# Design review: a minibinder for a Mucilaginibacter nitroreductase

The starting design was a 64-residue minibinder that laid its first helix and the following loop against a putative NAD(P)H nitroreductase from Mucilaginibacter.

Target sequence: METTFATIANIIKARRTIKPSTMNGNKIPNSHVASILELADWAPNHGLTEPWRFIVFEEPLKYCAQHAEIYKASTTEETFNPTTFANLSSQGNNTSHVVIAYQKRGDLPKIPQFEEIVAASCAVQNMLLGATALNIGAFWSTGGMALKPAFAEHFGLGAEDTVLGVIYLGYTETQPNGVRKTPIEEKITWNK

Starting design: NDEELEKAIRMQLEPLMFMIGIDMPPEDPDYKKLVKAAKKLMKKYGKKGEKIVKEILAEQGLEI

This is the structural model for those sequences.
Amino acid sequence: METTFATIANIIKARRTIKPSTMNGNKIPNSHVASILELADWAPNHGLTEPWRFIVFEEPLKYCAQHAEIYKASTTEETFNPTTFANLSSQGNNTSHVVIAYQKRGDLPKIPQFEEIVAASCAVQNMLLGATALNIGAFWSTGGMALKPAFAEHFGLGAEDTVLGVIYLGYTETQPNGVRKTPIEEKITWNK
Amino acid sequence: NDEELEKAIRMQLEPLMFMIGIDMPPEDPDYKKLVKAAKKLMKKYGKKGEKIVKEILAEQGLEI
């Protein structure tokens, strides 16, 4: 029988970035996506501000088309790259769901926005661990237009809200190994 | 003149930059492809190319 610590350690250590191109196109039940987002809701936060929000696309290519149009609108005839537009349009081809994760600026102004971004990032990490436990691959993207003001505006975010990224979810047959370069003991100072 | 060089470099790197995600292993083929293309452009265009390539990658939070 595996201990509770060993179970959570295995899940945390097994979590890897899974590229959308290596996903297999099979659909995740919406109930499983809802379950991993429920785990995201248990991140710690200051003042019960619960500053994480998610926009879920059950049809990834609807998101991808909008992302590509945001890119196109940001370009001129001279800077537009047709290959970039095509890549953005098709990035979700093999995925099941796309989730935009963002920090919503709370109503308690003495809570620093930094703490809200930290809390919402913990929520995304919980979501990734839940996906791993269900054998769902995840890719946390901040590429393309995701961090640009036009993206947040397009999806109706408030002026003080912050996009944390776009998470692609899908099943995969790949299981990449992780790597860490610096031993953990070099990142720890034990104050005796 | 420098604007035309930047445009040419940008056209080659942009589609590759969008393939990079958080926590990708250094040996991932897409990461290797971007790094290889960037290094080739820096070698081809010298100091001007190096500056332009680094500025373009920095727009996506990438550093080489």
């Amino acid at each position: 029988m595996e201990t509770t610590f060993a179970t959570i350690a295995n899940i945390i250590k097994a979590r890897r970035t899974i590229k959308p191109s290596t996903m297999n196109g099979n659909k995740i039940p919406n109930s499983h996506v809802a379950s991993i987002l429920e785990l995201a809701d248990w991140a710690p936060n200051h003042g019960l501000t619960e500053p994480w929000r998610f926009i879920v696309f059950e049809e990834p290519l609807k998101y991808c088309a909008q992302h590509a149009e945001i890119y196109k609108a940001s370009t001129t005839e001279e800077t537009f790259n047709p290959t970039t537009f095509a890549n953005l349009s098709s990035q979700g081809n093999n995925t099941s769901h796309v989730v935009i994760a963002y920090q919503k600026r709370g109503d308690l102004p003495k809570i620093p926005q930094f703490e809200e971004i930290v809390a919402a990032s913990c929520a995304v990490q919980n979501m990734l661990l839940g996906a791993t436990a269900l054998n769902i691959g995840a890719f946390w993207s901040t590429g393309g237009m995701a961090l640009k003001p036009a993206f947040a505006e397009h999806f109706g975010l408030g002026a003080e809200d912050t996009v944390l990224g776009v998470i692609y979810l899908g099943y995969t047959e790949t299981q990449p190994n992780g790597v860490r370069k610096t031993p953990i003991e070099e990142k720890i100072t034990w104050n005796k | 003149n420098d604007e035309e060089l930047e445009k040419a470099i940008r056209m080659q790197l942009e589609p590759l930059m969008f393939m990079i995600g958080i926590d990708m292993p250094p040996e991932d083929p897409d990461y290797k492809k971007l790094v290889k293309a960037a290094k080739k452009l820096m070698k081809k265009y010298g100091k001007k190319g190096e500056k332009i390539v680094k500025e373009i990658l920095a727009e996506q939070g990438l550093e080489i």

The helix met target Y71, E78, N81, T83 and T84. The loop ran past target L88, G144 and W140, and binder D23, D28 and D30 paired with target R15, R16, R180 and K19. All structures and effects here came from prediction, and none was measured. Each step was compared with the reference, the best design up to that point.

## The first helix and central loop

Step 1 combined F18→L, G21→F and E59→L. Binder F18 had packed on target T84, L88 and G144, G21 had grazed F139 and W140, and E59 had no stable contact. The set appeared to improve predicted binding and became the reference. L18 kept T84 and L88, F21 lay on target T17, K19 and F139, and binder I20 gained backbone hydrogen bonds with T142 and G143. The loop may have seated better, though no single mutation could be credited.

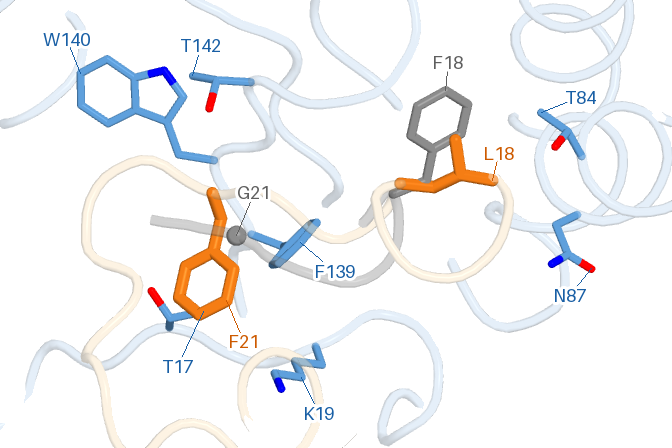
F18→L and G21→F near target T17, K19, T84 and F139, with old side chains gray, new ones orange and target residues blue. Each close-up shows one of several predicted models, with close polar atoms joined by dashes; only those that persist from model to model count as bonds in the text.

Step 2 made R10→S and E14→K. Binder R10 had only skirted target E78, T79 and N81, while E14 had hydrogen-bonded to Y71 and T84. The pair was likely a major setback, leaving no reliable predicted pose. Lysine cannot accept hydrogen bonds from those hydroxyls as glutamate does, a plausible but unisolated cause.

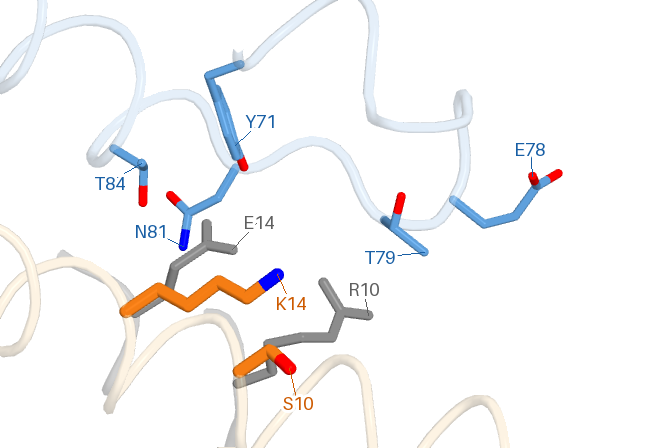
E14→K and R10→S near target Y71, E78, N81 and T84.

Step 3 was I20→Q alone. The isoleucine had packed on target G143 and bonded through its backbone to T142 and G143. With Q20 in place, the binder was predicted to outbind the reference, and the mutation was kept. The backbone bonds remained while the packing went. The contacts did not explain the gain, though a polar side chain may suit this spot.

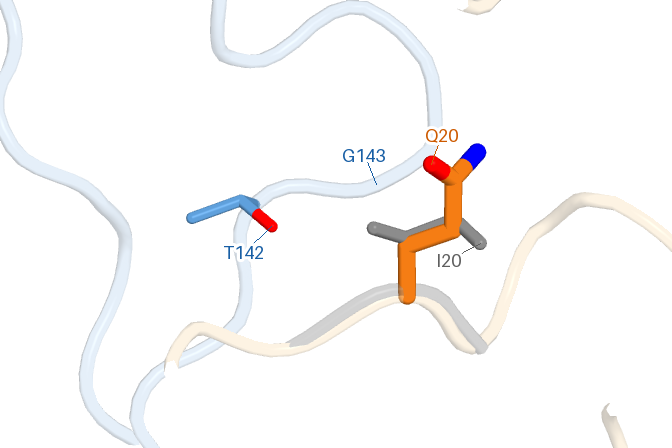
I20→Q beside target T142 and G143.

Step 4 paired M19→Y with D23→T. Binder M19 had rested on target F139, and D23 had formed a salt bridge with R15 and a hydrogen bond with T17. The pair appeared to impair predicted binding severely. Y19 merely brushed Q91 and F139, and T23 hardly reached T17. Losing either the flexible hydrophobic contact or the charge pair could have been responsible.

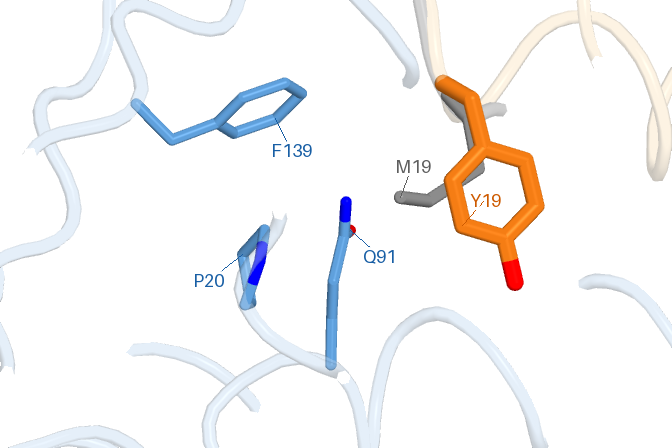
M19→Y near target P20, Q91 and F139.

Step 5 tested M11→K. The methionine had packed on target T79, F80 and N81, with a backbone hydrogen bond to N81. The model rated this a likely setback. K11 kept only the backbone bond, suggesting that the packing mattered and that a charged side chain replaced it poorly.

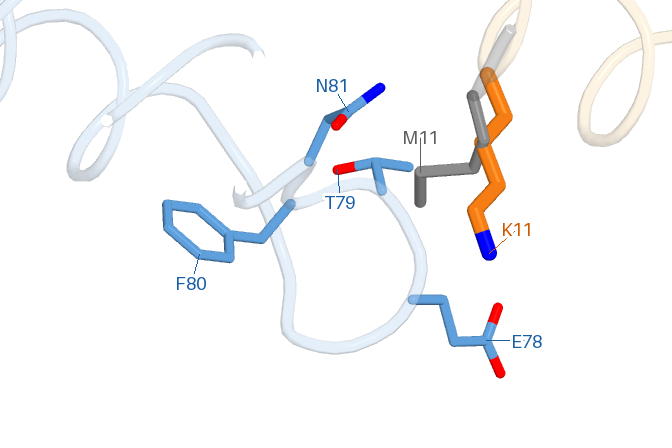
M11→K beside target T79, F80 and N81.

Step 6 made F21→L and D30→M. Binder F21 had covered target T17, K19 and F139, and D30 had paired with K19. With both in place, the binder was predicted to fall far below the reference, and no dependable pose emerged. Methionine could not maintain the salt bridge, but the leucine may also have fitted badly.

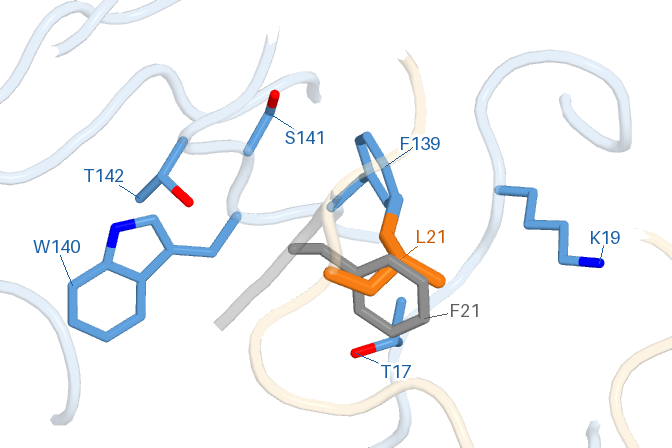
F21→L near target T17, K19 and F139.

Step 7 combined F21→G, removing that same ring from target T17, K19 and F139, with K36→E at a position without lasting target contact. The pair appeared to improve predicted binding and was carried forward. G21 lay lightly along target F139 to T142. Binder M19 gained a backbone hydrogen bond to target K19 and packing on P20, and binder Q20 bonded to S141. Glycine may have let its neighbors settle closer, although K36→E could have contributed. The ring was evidently dispensable.

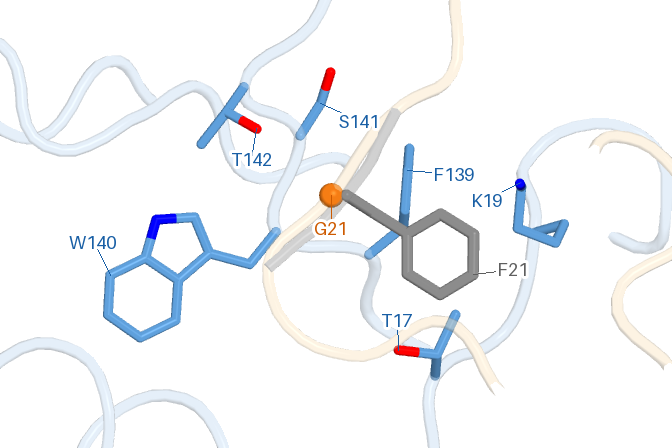
F21→G along target F139, W140, S141 and T142.

Step 8 made L18→F and E27→M. Binder L18 had packed on target T84 and L88, and E27 had grazed V179. The prediction indicated a likely setback. F18 sat on N87 and Q91 instead, M27 made no stable contact, and binder M19 lost target K19, P20 and Q91. The larger ring may have displaced its neighbor.

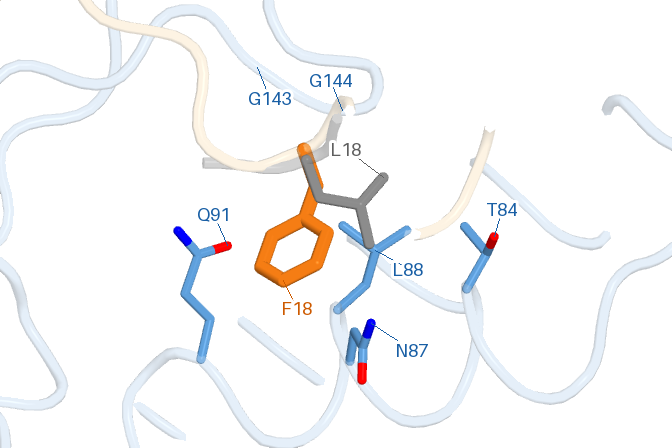
L18→F near target T84, N87, L88 and Q91.

Step 9 was M19→D alone. The methionine had packed on target P20, Q91 and F139, its backbone bonded to target K19. With D19, the binder was predicted to underperform the reference badly and could not be placed with confidence. A short, charged side chain probably could not fill this largely nonpolar site.

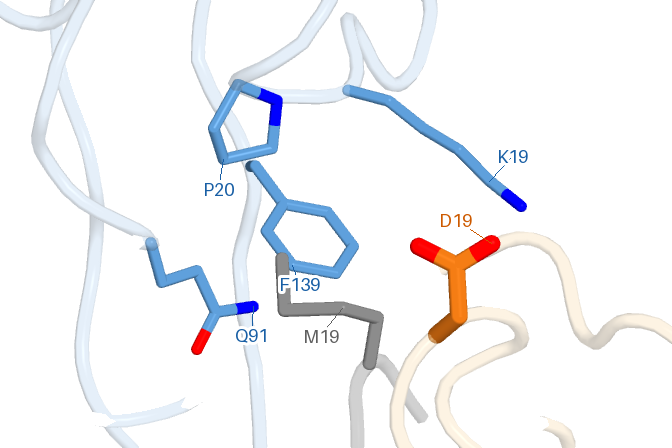
M19→D among target K19, P20, Q91 and F139.

## The acidic stretch and the contacts before it

Step 10 paired K7→R with D28→Q. Binder K7 had scarcely touched target E78, while D28 had packed on target K19 and formed a salt bridge with it. The pair appeared to impair predicted binding. R7 gained a salt bridge with E78, but Q28 nearly let go of K19, and binder M19 lost target K19, P20 and Q91. The new charge pair apparently did not offset these losses.

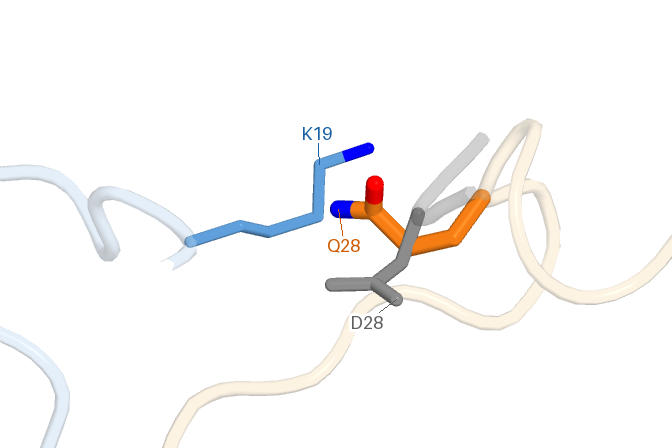
D28→Q beside target K19.

Step 11 combined M11→K, L18→F and M24→W. Binder M11 had packed on target N81, L18 had rested on T84 and L88, and M24 had brushed K19. In the model, the set was likely a setback. F18 reached Y71, T84 and G144, but K11 lost its packing, W24 added nothing, and binder M19 left target P20 and F139. M11→K had already scored poorly alone, so the ring's share was unclear.

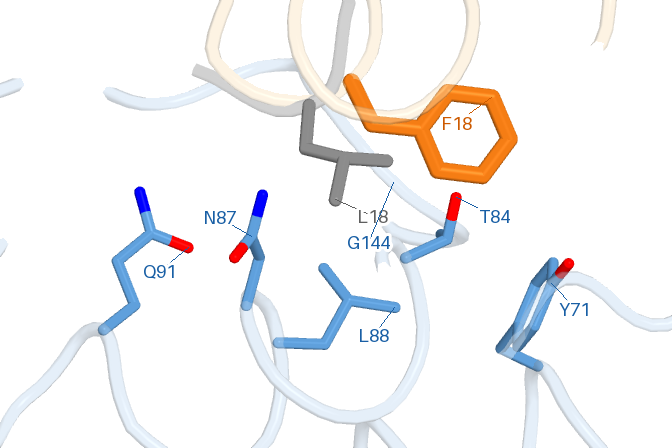
L18→F near target Y71, T84, L88 and G144.

Step 12 made M11→L, P15→E and L18→I. Binder M11 had contacted target N81, P15 had met T83 and N87, and L18 had lain on T84 and L88. With these in place, predicted binding fell far short of the reference. L11 and E15 kept similar contacts, but I18 traded T84 for N87 and G144, and binder M19 lost target K19, P20 and F139. Removing the rigid proline or branching the side chain at 18 may have shifted the loop.

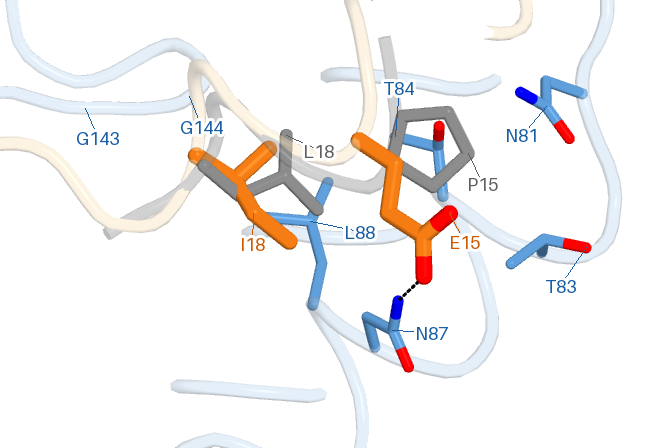
L18→I and P15→E near target T83, T84, N87 and L88.

Step 13 paired D23→E with M24→A. Binder D23 had formed a salt bridge with target R15 and hydrogen bonds with T17, while M24 had only skimmed K19. The pair appeared to improve predicted binding and became the reference. E23 held both R15 and T17, and A24 had no stable contact. Binder P25 now packed on target T17 and K19, and E14 bonded to N81, though some packing elsewhere was lost. The longer acid or the smaller neighbor may have given P25 room.

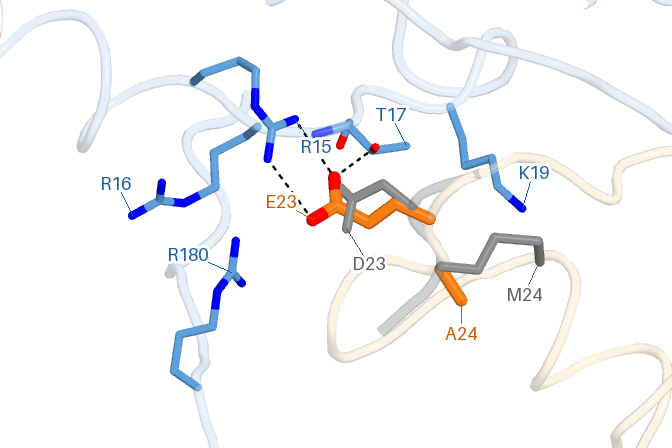
D23→E and M24→A near target R15, T17 and K19.

Step 14 made L18→I and Q20→V. Binder L18 had packed on target T84 and L88, and Q20's backbone had bonded to S141, T142 and G143. This was predicted to be a large setback. I18 kept its partners and added G144, but V20 lost those backbone bonds, and binder M19 left target P20 and F139. Isoleucine at 20 had supported bonds to T142 and G143, so branching there could not be the whole explanation.

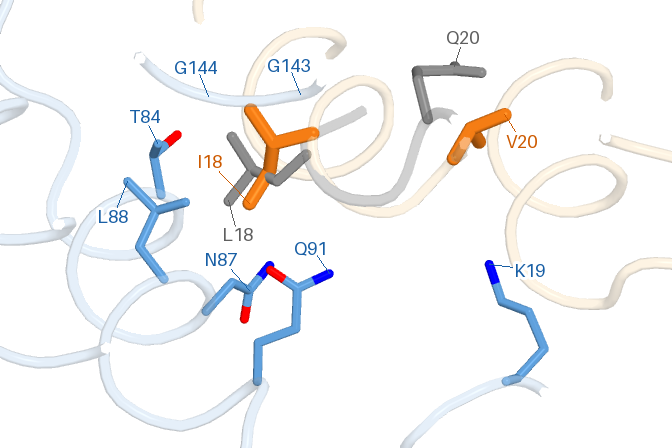
L18→I and Q20→V near target T84, L88, G143 and G144.

Step 15 combined E23→Y and D28→S. The two acids had formed salt bridges with target R15 and K19, respectively. With both replaced, the binder was predicted to underperform the reference by a wide margin. Y23 packed on target T17, K19 and F139, while S28 hardly reached K19. Aromatic packing seemed a poor substitute for charge pairing on this basic patch.

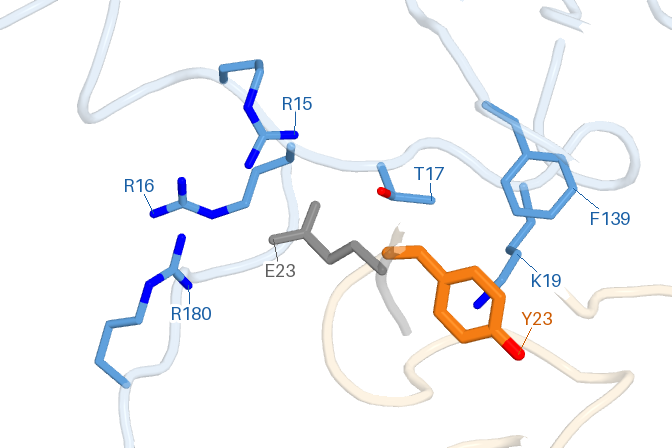
E23→Y near target R15, T17, K19 and F139.

## The target strand and the loop alongside it

Step 16 made I22→L and P25→M. Binder I22 had packed on target W140 and paired with its backbone, and P25 had rested on T17 and K19. The mutations appeared to impair predicted binding. Those contacts survived and L22 added T142, though binder P29 lost target K19. The contacts explained little, but proline may have helped by stiffening the loop.

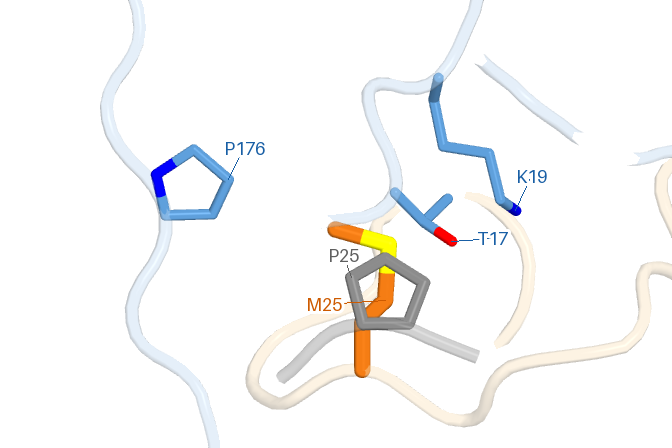
P25→M beside target T17 and K19.

Step 17 paired Q20→Y with I22→L. Binder Q20 had bonded through its backbone to target S141, T142 and G143, and I22 had lain on W140. The model marked this as a likely severe setback. Y20 kept T142 and G143 but lost S141, and L22 again added T142. Binder E14, P15 and P25 lost their links to target N81, N87 and T17, respectively. I22→L had accompanied a milder loss in step 16, which pointed tentatively to the bulky tyrosine.

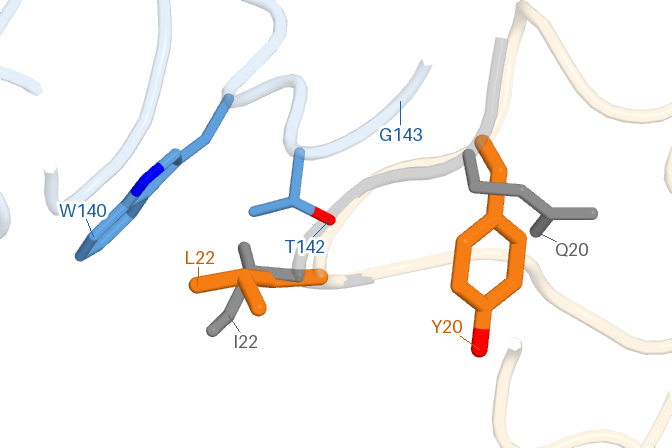
Q20→Y and I22→L along target W140, T142 and G143.

## The interface as a whole

The best design came from step 13 and carried F18→L, I20→Q, D23→E, M24→A, K36→E and E59→L. Its predicted binding was far better than the start's, with a confidently modelled interface.

Final design: NDEELEKAIRMQLEPLMLMQGIEAPPEDPDYKKLVEAAKKLMKKYGKKGEKIVKEILALQGLEI

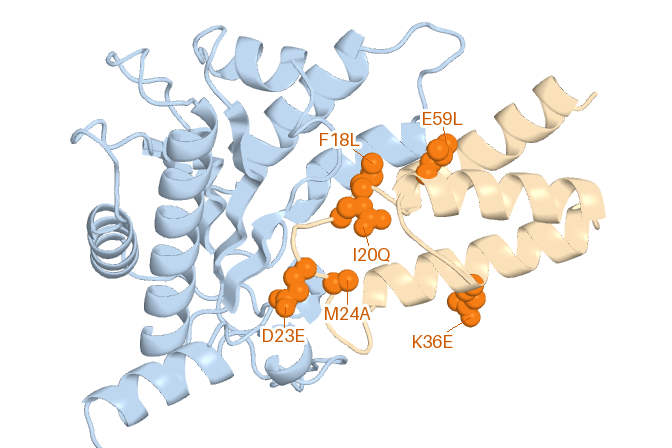
The final complex, with the target pale blue, the binder pale orange and side chains that differ from the start as orange spheres.

On the binder's helix, the predictions favored methionine at 11 against target N81, glutamate at 14 for Y71, N81 and T84, and proline at 15 against T83. In the loop, they favored leucine at 18 on target T84 and L88, and methionine at 19 on target P20, Q91 and F139. Glutamine at 20, glycine at 21 and isoleucine at 22 suited a backbone running along target W140 to G143. Beyond that, they favored acids at 23, 28 and 30 facing target R15 and K19, with proline at 25 on T17 and K19.

The clearest mutations to avoid were lysine at 11 and aspartate at 19, each tested alone. Evidence from combined mutations also argued against lysine at 14, phenylalanine or isoleucine at 18, tyrosine at 19, valine or tyrosine at 20, and neutralizing the acids that faced the basic patch.